User: The target is the protocatechuate 4,5-dioxygenase alpha chain from Actinomycetes: MTSTTPIVEGTYVYDIVQSKRGRPLNRLCLSLKESANRDQFVDDENAYCDRFGLDDDLKKAVLERDWVQMLDLGGSIFYIIKLAAIDKKSMQDLGGIFTGMTTEDFIAELRAGGRSFD

The starting design is a 66-residue minibinder: MSEEEKEELKELGEELVKELMEDLGGTEDPELDAAVLEWFAKREFGVIAEFISVRAKNGKYEVYIN

The two are predicted to dock like this:
Amino acid sequence: MTSTTPIVEGTYVYDIVQSKRGRPLNRLCLSLKESANRDQFVDDENAYCDRFGLDDDLKKAVLERDWVQMLDLGGSIFYIIKLAAIDKKSMQDLGGIFTGMTTEDFIAELRAGGRSFD
Amino acid sequence: MSEEEKEELKELGEELVKELMEDLGGTEDPELDAAVLEWFAKREFGVIAEFISVRAKNGKYEVYIN
């Protein structure tokens, strides 16, 4: 209930306030562009999160792969997909996760011309 | 939306499409991929969701702003 609405009047880039909360997560995900960093992350995810200063909520979301919570805490699609790639998630896998449906159901909704953000 | 704002949104949409395809890849169905890419663009850019669309064309994905 207390979550900030992501609507940004007069702009269409990051809400700076939301981005600030999610900055450690977004920085962590961006770092995963480098293969050496991916190896370190996979070796000890807990320590990697601590190195980037993730607070308890963000760290829990990363370690548990709570993709919805990552977005709610200020994570950006631009960055989170770098973590998703390590897990070998497809775009449609994430679409299903973010809409609360299976990958198959998400695809079916798109093909029918319907869209769900539930 | 000003023409400058539309141009900025188009560039951001194109970058998001590029990143999604590079990091996660697509399927054998470019029309499905375009729909998924559009869905992500609308979710990422929120307030302007109804203005952005993505279409598959000649093995590429093009971003349009109404």
């Amino acid at each position: 209930m207390t979550s900030t609405t992501p609507i940004v009047e007069g702009t269409y880039v990051y809400d700076i306030v939301q981005s600030k909360r999610g900055r450690p997560l977004n920085r962590l995900c961006l770092s995963l562009k480098e293969s050496a960093n991916r190896d370190q992350f996979v070796d000890d995810e807990n320590a990697y999160c601590d190195r980037f200063g993730l607070d308890d909520d963000l760290k829990k979301a990363v370690l548990e792969r709570d993709w919805v919570q990552m977005l709610d805490l200020g994570g950006s699609i631009f960055y989170i997909i770098k973590l998703a790639a390590i897990d070998k998630k497809s775009m449609q896998d994430l679409g299903g996760i973010f809409t609360g449906m299976t990958t198959e159901d998400f695809i079916a909704e798109l093909r029918a011309g319907g869209r769900s953000f539930d | 939306m000003s023409e400058e704002e539309k141009e900025e949104l188009k560039e951001l949409g194109e970058e998001l499409v590029k990143e999604l395809m590079e990091d996660l890849g697509g399927t054998e169905d470019p029309e499905l991929d375009a729909a998924v890419l559009e869905w992500f663009a609308k979710r990422e850019f929120g307030v302007i969701a109804e203005f952005i669309s993505v279409r598959a064309k000649n093995g590429k994905y093009e971003v349009y702003i109404n």

Where do they meet?

Advisor: Two binder helices cover a largely hydrophobic target surface that includes Ile77, Phe78, Ile81, Met91, Phe98 and Phe106, bordered by Lys82, Arg111 and Arg115. All structures and binding outcomes here are predictions, with no measurements behind them.

User: Binder Leu20 touches target Ile81 and Met91, Leu37 touches Met91, and Asp33 grazes it. Does swapping in L20F, D33S and L37S reduce predicted affinity?

Advisor: Yes, it seems to drop sharply. Phe20 adds target Ile77, but Ser37 hardly reaches Met91, and binder Trp39 loses Gly95 and Phe98. Crowding or lost hydrophobic cover could be responsible.

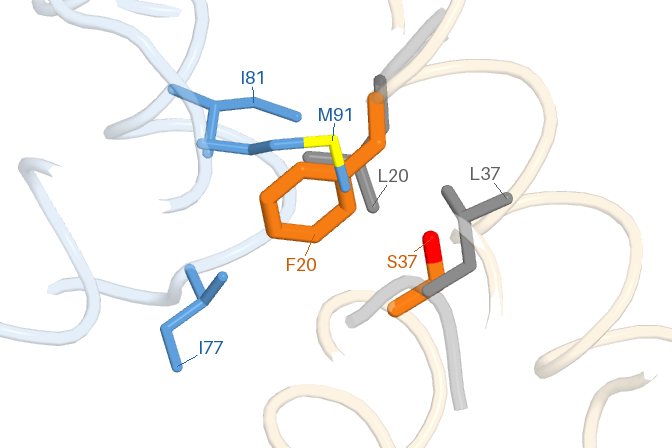
L20F and L37S by target Ile77, Ile81 and Met91, with old side chains gray, new ones orange and target residues blue. Here and below, any dashes link polar atoms that lie close in one sampled model; only those that persist from model to model count as bonds in the text.

User: Binder Asp23 pairs with target Lys82, Trp39 covers Gly95, Phe98, Thr99 and Phe106, and Glu44 hydrogen-bonds to Ser76 and the Ile77 backbone. Does the D23N, W39F, E44F mutant bind more tightly?

Advisor: No, about as tightly in the model, so the parent sequence stays. Asn23 hydrogen-bonds to target Lys82, and Phe39 gives up Phe98, which Phe44 now meets along with Leu71. New packing may offset lost polar bonds.

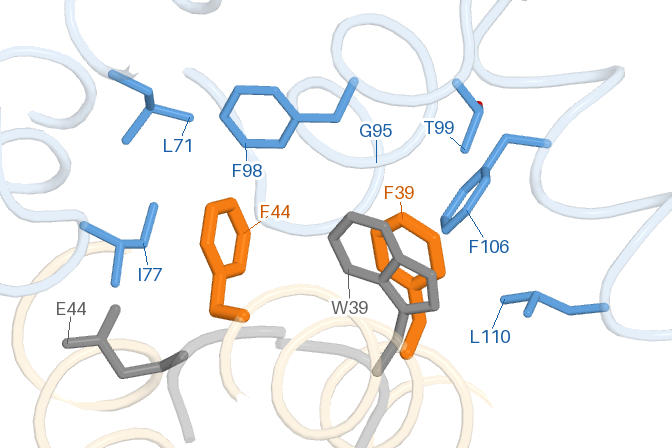
W39F and E44F among target Leu71, Ile77, Phe98 and Phe106.

User: Binder Leu20 and Asp23 both touch target Ile81. Claim: the L20Q, D23E mutant is a better binder. Agree or disagree?

Advisor: Disagree; it is predicted to bind far worse. Glu23 keeps the salt bridge to target Lys82, but Gln20 turns to Phe78, and both leave Ile81. That hydrophobic patch probably suits glutamine poorly.

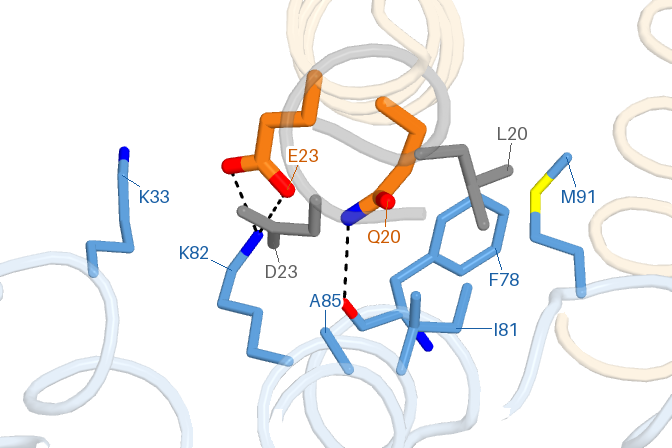
L20Q and D23E near target Phe78, Ile81, Lys82 and Met91.

User: Binder Leu32 rests against target Ile107, and Phe45 against Phe78. Do L32V and F45V strengthen, weaken or preserve binding?

Advisor: They weaken it greatly, by this estimate. Val32 keeps target Ile107 and adds Arg111, while Val45 has no lasting contact. Lost aromatic packing may matter, as may valine's weak preference for helices.

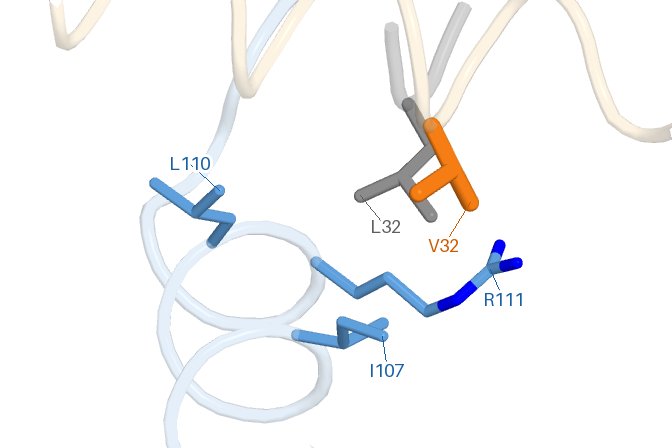
L32V beside target Ile107, Leu110 and Arg111.

User: Do L32F and E44H, replacing the leucine on target Ile107 and the glutamate bonded to Ser76, reduce affinity?

Advisor: No, predicted affinity is roughly steady, and the parent sequence stays. Phe32 spreads onto target Leu110 and Arg111, while His44 touches Ile77 and Phe78 without hydrogen bonds. Glutamate's bonds appear dispensable in this combination.

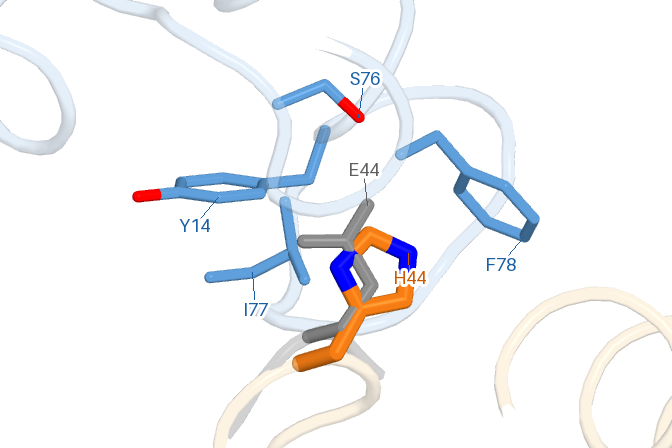
E44H beside target Ser76, Ile77 and Phe78.

User: Binder Leu24 nestles among target Ile81, Ala84, Ala85 and Met91, Trp39 against Phe98, and Glu44 against Ser76. Does the L24D, W39S, E44I mutant bind more tightly?

Advisor: No, far less tightly by prediction, and the model cannot place it reliably. Putting a charge in a hydrophobic pocket and removing a large ring are both plausible causes.

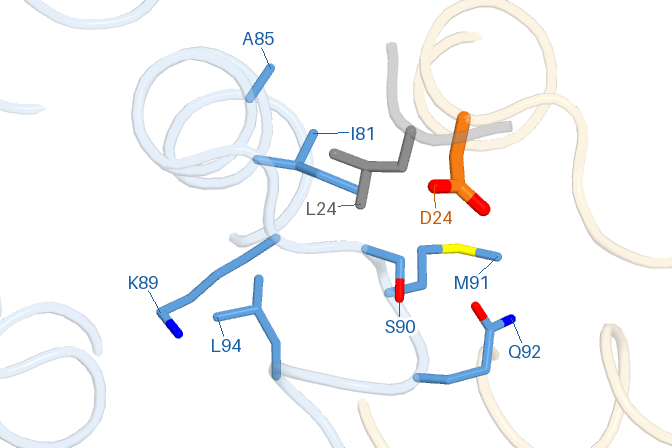
L24D near target Ile81, Ala85 and Met91.

User: Binder Leu12 touches target Val13, Leu32 touches Ile107, and Phe40 spans Ile77, Met91, Leu94 and Phe98. Claim: L12I, L32R and F40M make a better binder. Agree?

Advisor: Disagree; modelled binding is much worse. Ile12 shifts to target Tyr12, Met40 retains only Met91 and Leu94, and Arg32 lies near Arg111. Repulsion between those arginines may contribute.

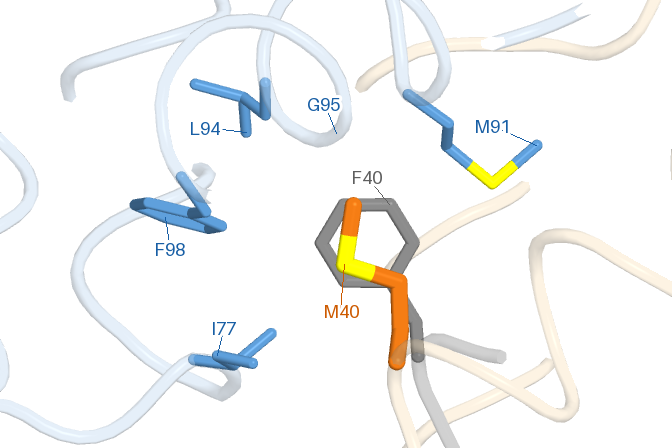
F40M among target Ile77, Met91, Leu94 and Phe98.

User: Binder Trp39 and Phe40 share target Phe98. What is your estimate for W39F with F40L?

Advisor: Predicted binding strengthens, making this the parent sequence. Phe39 keeps tryptophan's partners and adds target Phe117. Leu40 holds Met91 and Phe98, while binder Arg43 gains Leu71 and Ile77. The smaller pair may let the helix settle better.

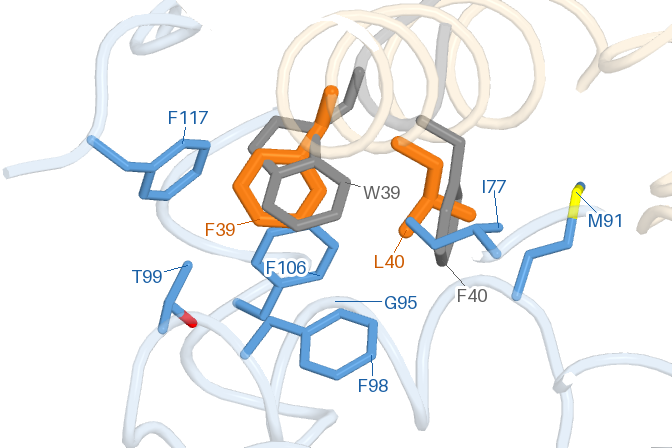
W39F and F40L with target Met91, Phe98, Phe106 and Phe117.

User: Binder Asp23 pairs with target Lys82, Phe39 reaches Phe98 and Phe117, and Glu44 bonds to Ser76. Do D23G, F39L and E44L reduce affinity?

Advisor: Yes, the predicted fall is large. Gly23 loses the salt bridge, Leu39 touches just target Phe106 and Leu110, and Leu44 just Ile77. Contacts thin at every swap, and glycine may also loosen the helix.

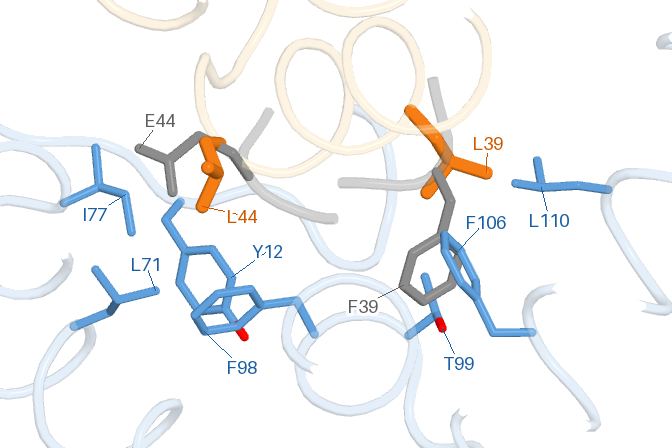
F39L and E44L near target Ile77, Phe98, Phe106 and Leu110.

User: Binder Gly26 skims target Met91, Val36 meets Met91, Gln92 and Phe106, and Glu44 meets Ser76. Does the G26F, V36F, E44L mutant bind more tightly?

Advisor: No, it is expected to bind far less tightly, and no trustworthy arrangement emerges. A ring may overfill position 36 or strain the loop at 26.

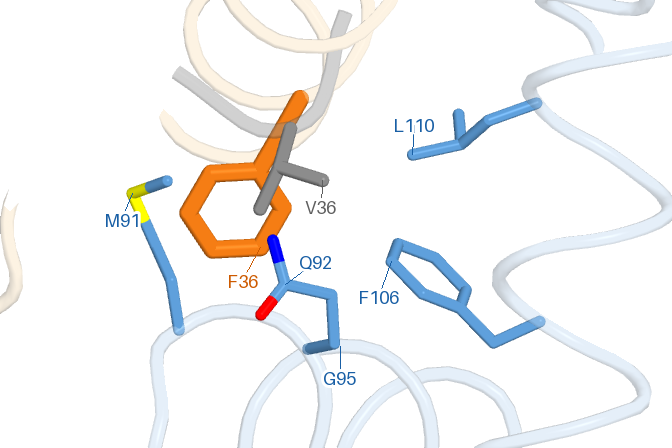
V36F near target Met91, Gln92 and Phe106.

User: Binder Glu5 and Ile48 now touch target Val8, and Leu16 touches Phe78. Claim: E5M, L16Y and I48V improve binding. Agree?

Advisor: Disagree; the prediction is worse. Met5 and Val48 let go of the target. Tyr16 touches Ile77 and Phe78, but binder Glu44 and Phe45 lose Phe78, perhaps displaced by the ring.

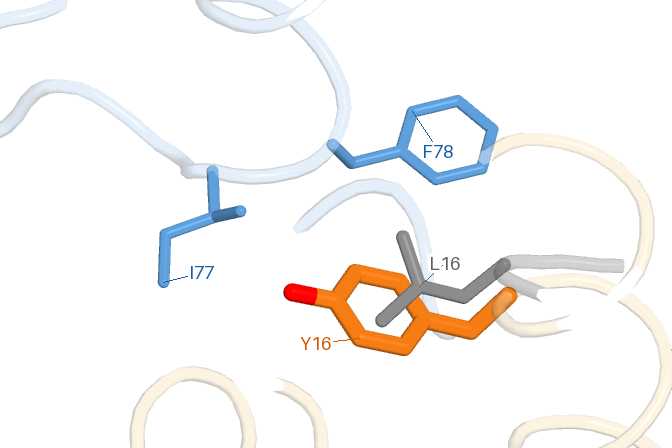
L16Y beside target Ile77 and Phe78.

User: Binder Val36 touches target Met91, Gln92 and Phe106, Ala41 has no regular partner, and Arg43 lies along Leu71, Ile77 and Phe98. Do V36T, A41V and R43K strengthen, weaken or preserve binding?

Advisor: They strengthen it, by this estimate, and enter the parent sequence. Thr36 and binder Asp33 gain hydrogen bonds to target Gln92. Lys43 keeps arginine's packing without its bond to the Phe98 backbone, and Val41 stays off the interface. Threonine may help by adding a hydroxyl at valine's size.

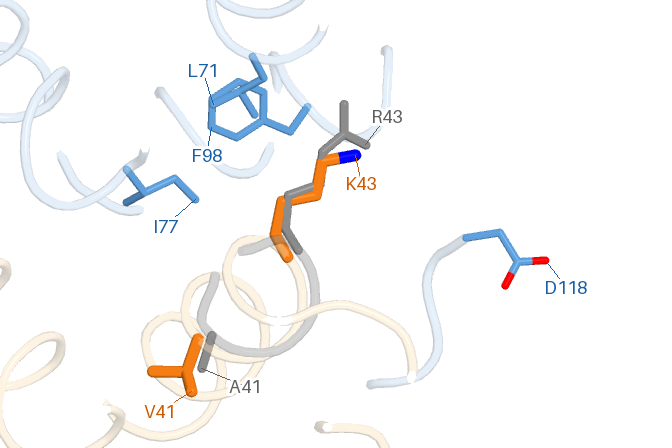
R43K and A41V with target Leu71, Ile77 and Phe98.

User: Binder Asp23 pairs with target Lys82, Asp33 bonds to Gln92, and Lys42 has no steady partner. Do D23T, D33N and K42M reduce affinity?

Advisor: No, predicted affinity rises, and this becomes the parent sequence. Thr23 touches target Ile81 and hydrogen-bonds to Lys82. Asn33 only brushes Met91 and Gln92, as Met42 does Arg115. These contacts don't clearly explain the gain.

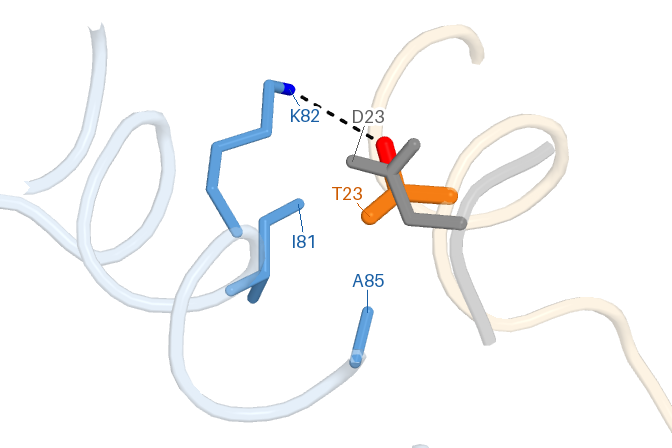
D23T beside target Ile81, Lys82 and Ala85.

User: Binder Leu16 touches target Ile77 and Phe78, and Leu37 touches Met91. Does the L16A, L37I mutant bind more tightly?

Advisor: No, less tightly in the model. Ile37 keeps target Met91, but Ala16 loses Ile77. Since the Tyr16 mutant also falls behind, leucine may be the best-fitting size.

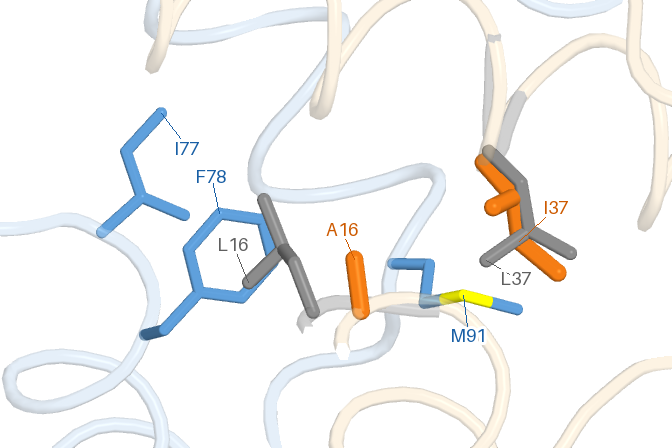
L16A and L37I near target Ile77, Phe78 and Met91.

User: Binder Met1 touches target Ile7, Glu19 pairs with Lys82, and Glu44 bonds to Ser76 and Ile77. Claim: M1D, E19L and E44Y make a better binder. Agree?

Advisor: Disagree; computed binding is far worse, and the binder shifts. Asp1 disengages, Tyr44 lies against target Ile77 and Phe78 without hydrogen bonds, and neither Leu19 nor Thr23 bonds to Lys82. Losing that anchor may contribute.

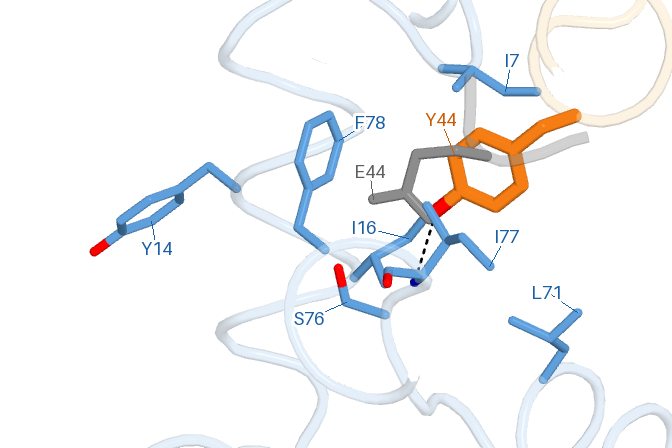
E44Y beside target Ser76, Ile77 and Phe78.

User: Binder Glu19 pairs with target Lys82, and Phe39 fills the patch around Phe98. What is your estimate for E19W with F39M?

Advisor: Predicted binding weakens. Trp19 trades the salt bridge for a hydrogen bond to the target's Phe78 backbone, and Met39 loses Phe98. Either change could be costly.

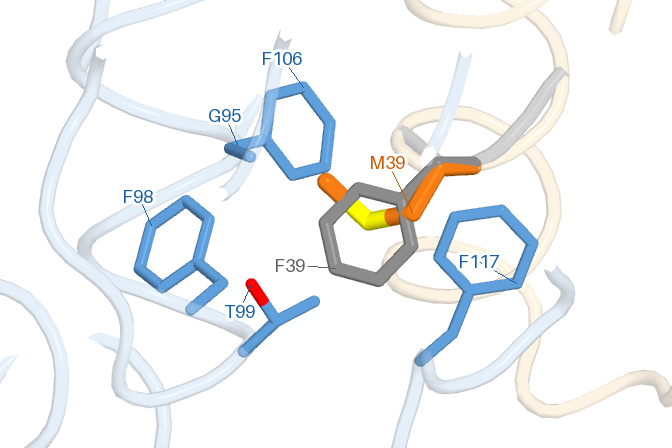
F39M among target Phe98, Phe106 and Phe117.

User: Which design is best overall?

Advisor: The one carrying D23T, D33N, V36T, W39F, F40L, A41V, K42M and R43K is predicted to bind far better than the start, with a confidently modelled interface: MSEEEKEELKELGEELVKELMETLGGTEDPELNAATLEFLVMKEFGVIAEFISVRAKNGKYEVYIN

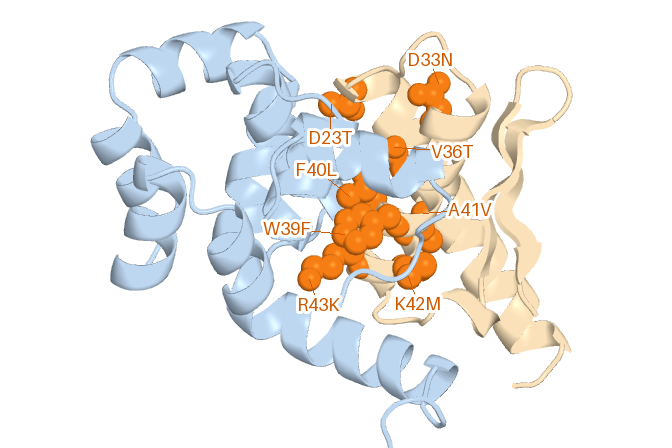
The final complex, with the target pale blue, the binder pale orange and side chains changed from the start as orange spheres.

User: What does this target want from a binder?

Advisor: The swaps come in groups, so individual credit is uncertain. The predictions favor leucines at binder positions 16, 20, 24, 37 and 40 over the target surface around Ile77, Ile81 and Met91. They favor phenylalanine at 39 between target Phe98, Phe106 and Phe117, lysine at 43 along Leu71, and a sizeable hydrophobe at 32 against Ile107.

Around that core, they favor binder Glu19 and Thr23 facing target Lys82, and Thr36 facing Gln92. Binder Asp29 and Glu38 pair with target Arg111 and Arg115, though neither is varied. Binder Glu44 stays, but some mutants do equally well without it.

They disfavor mutants that put polar side chains at binder positions 20, 24 or 37, remove the ring at 39, add bulk at 36, break the salt bridge from 19, or bring a positive charge near target Arg111.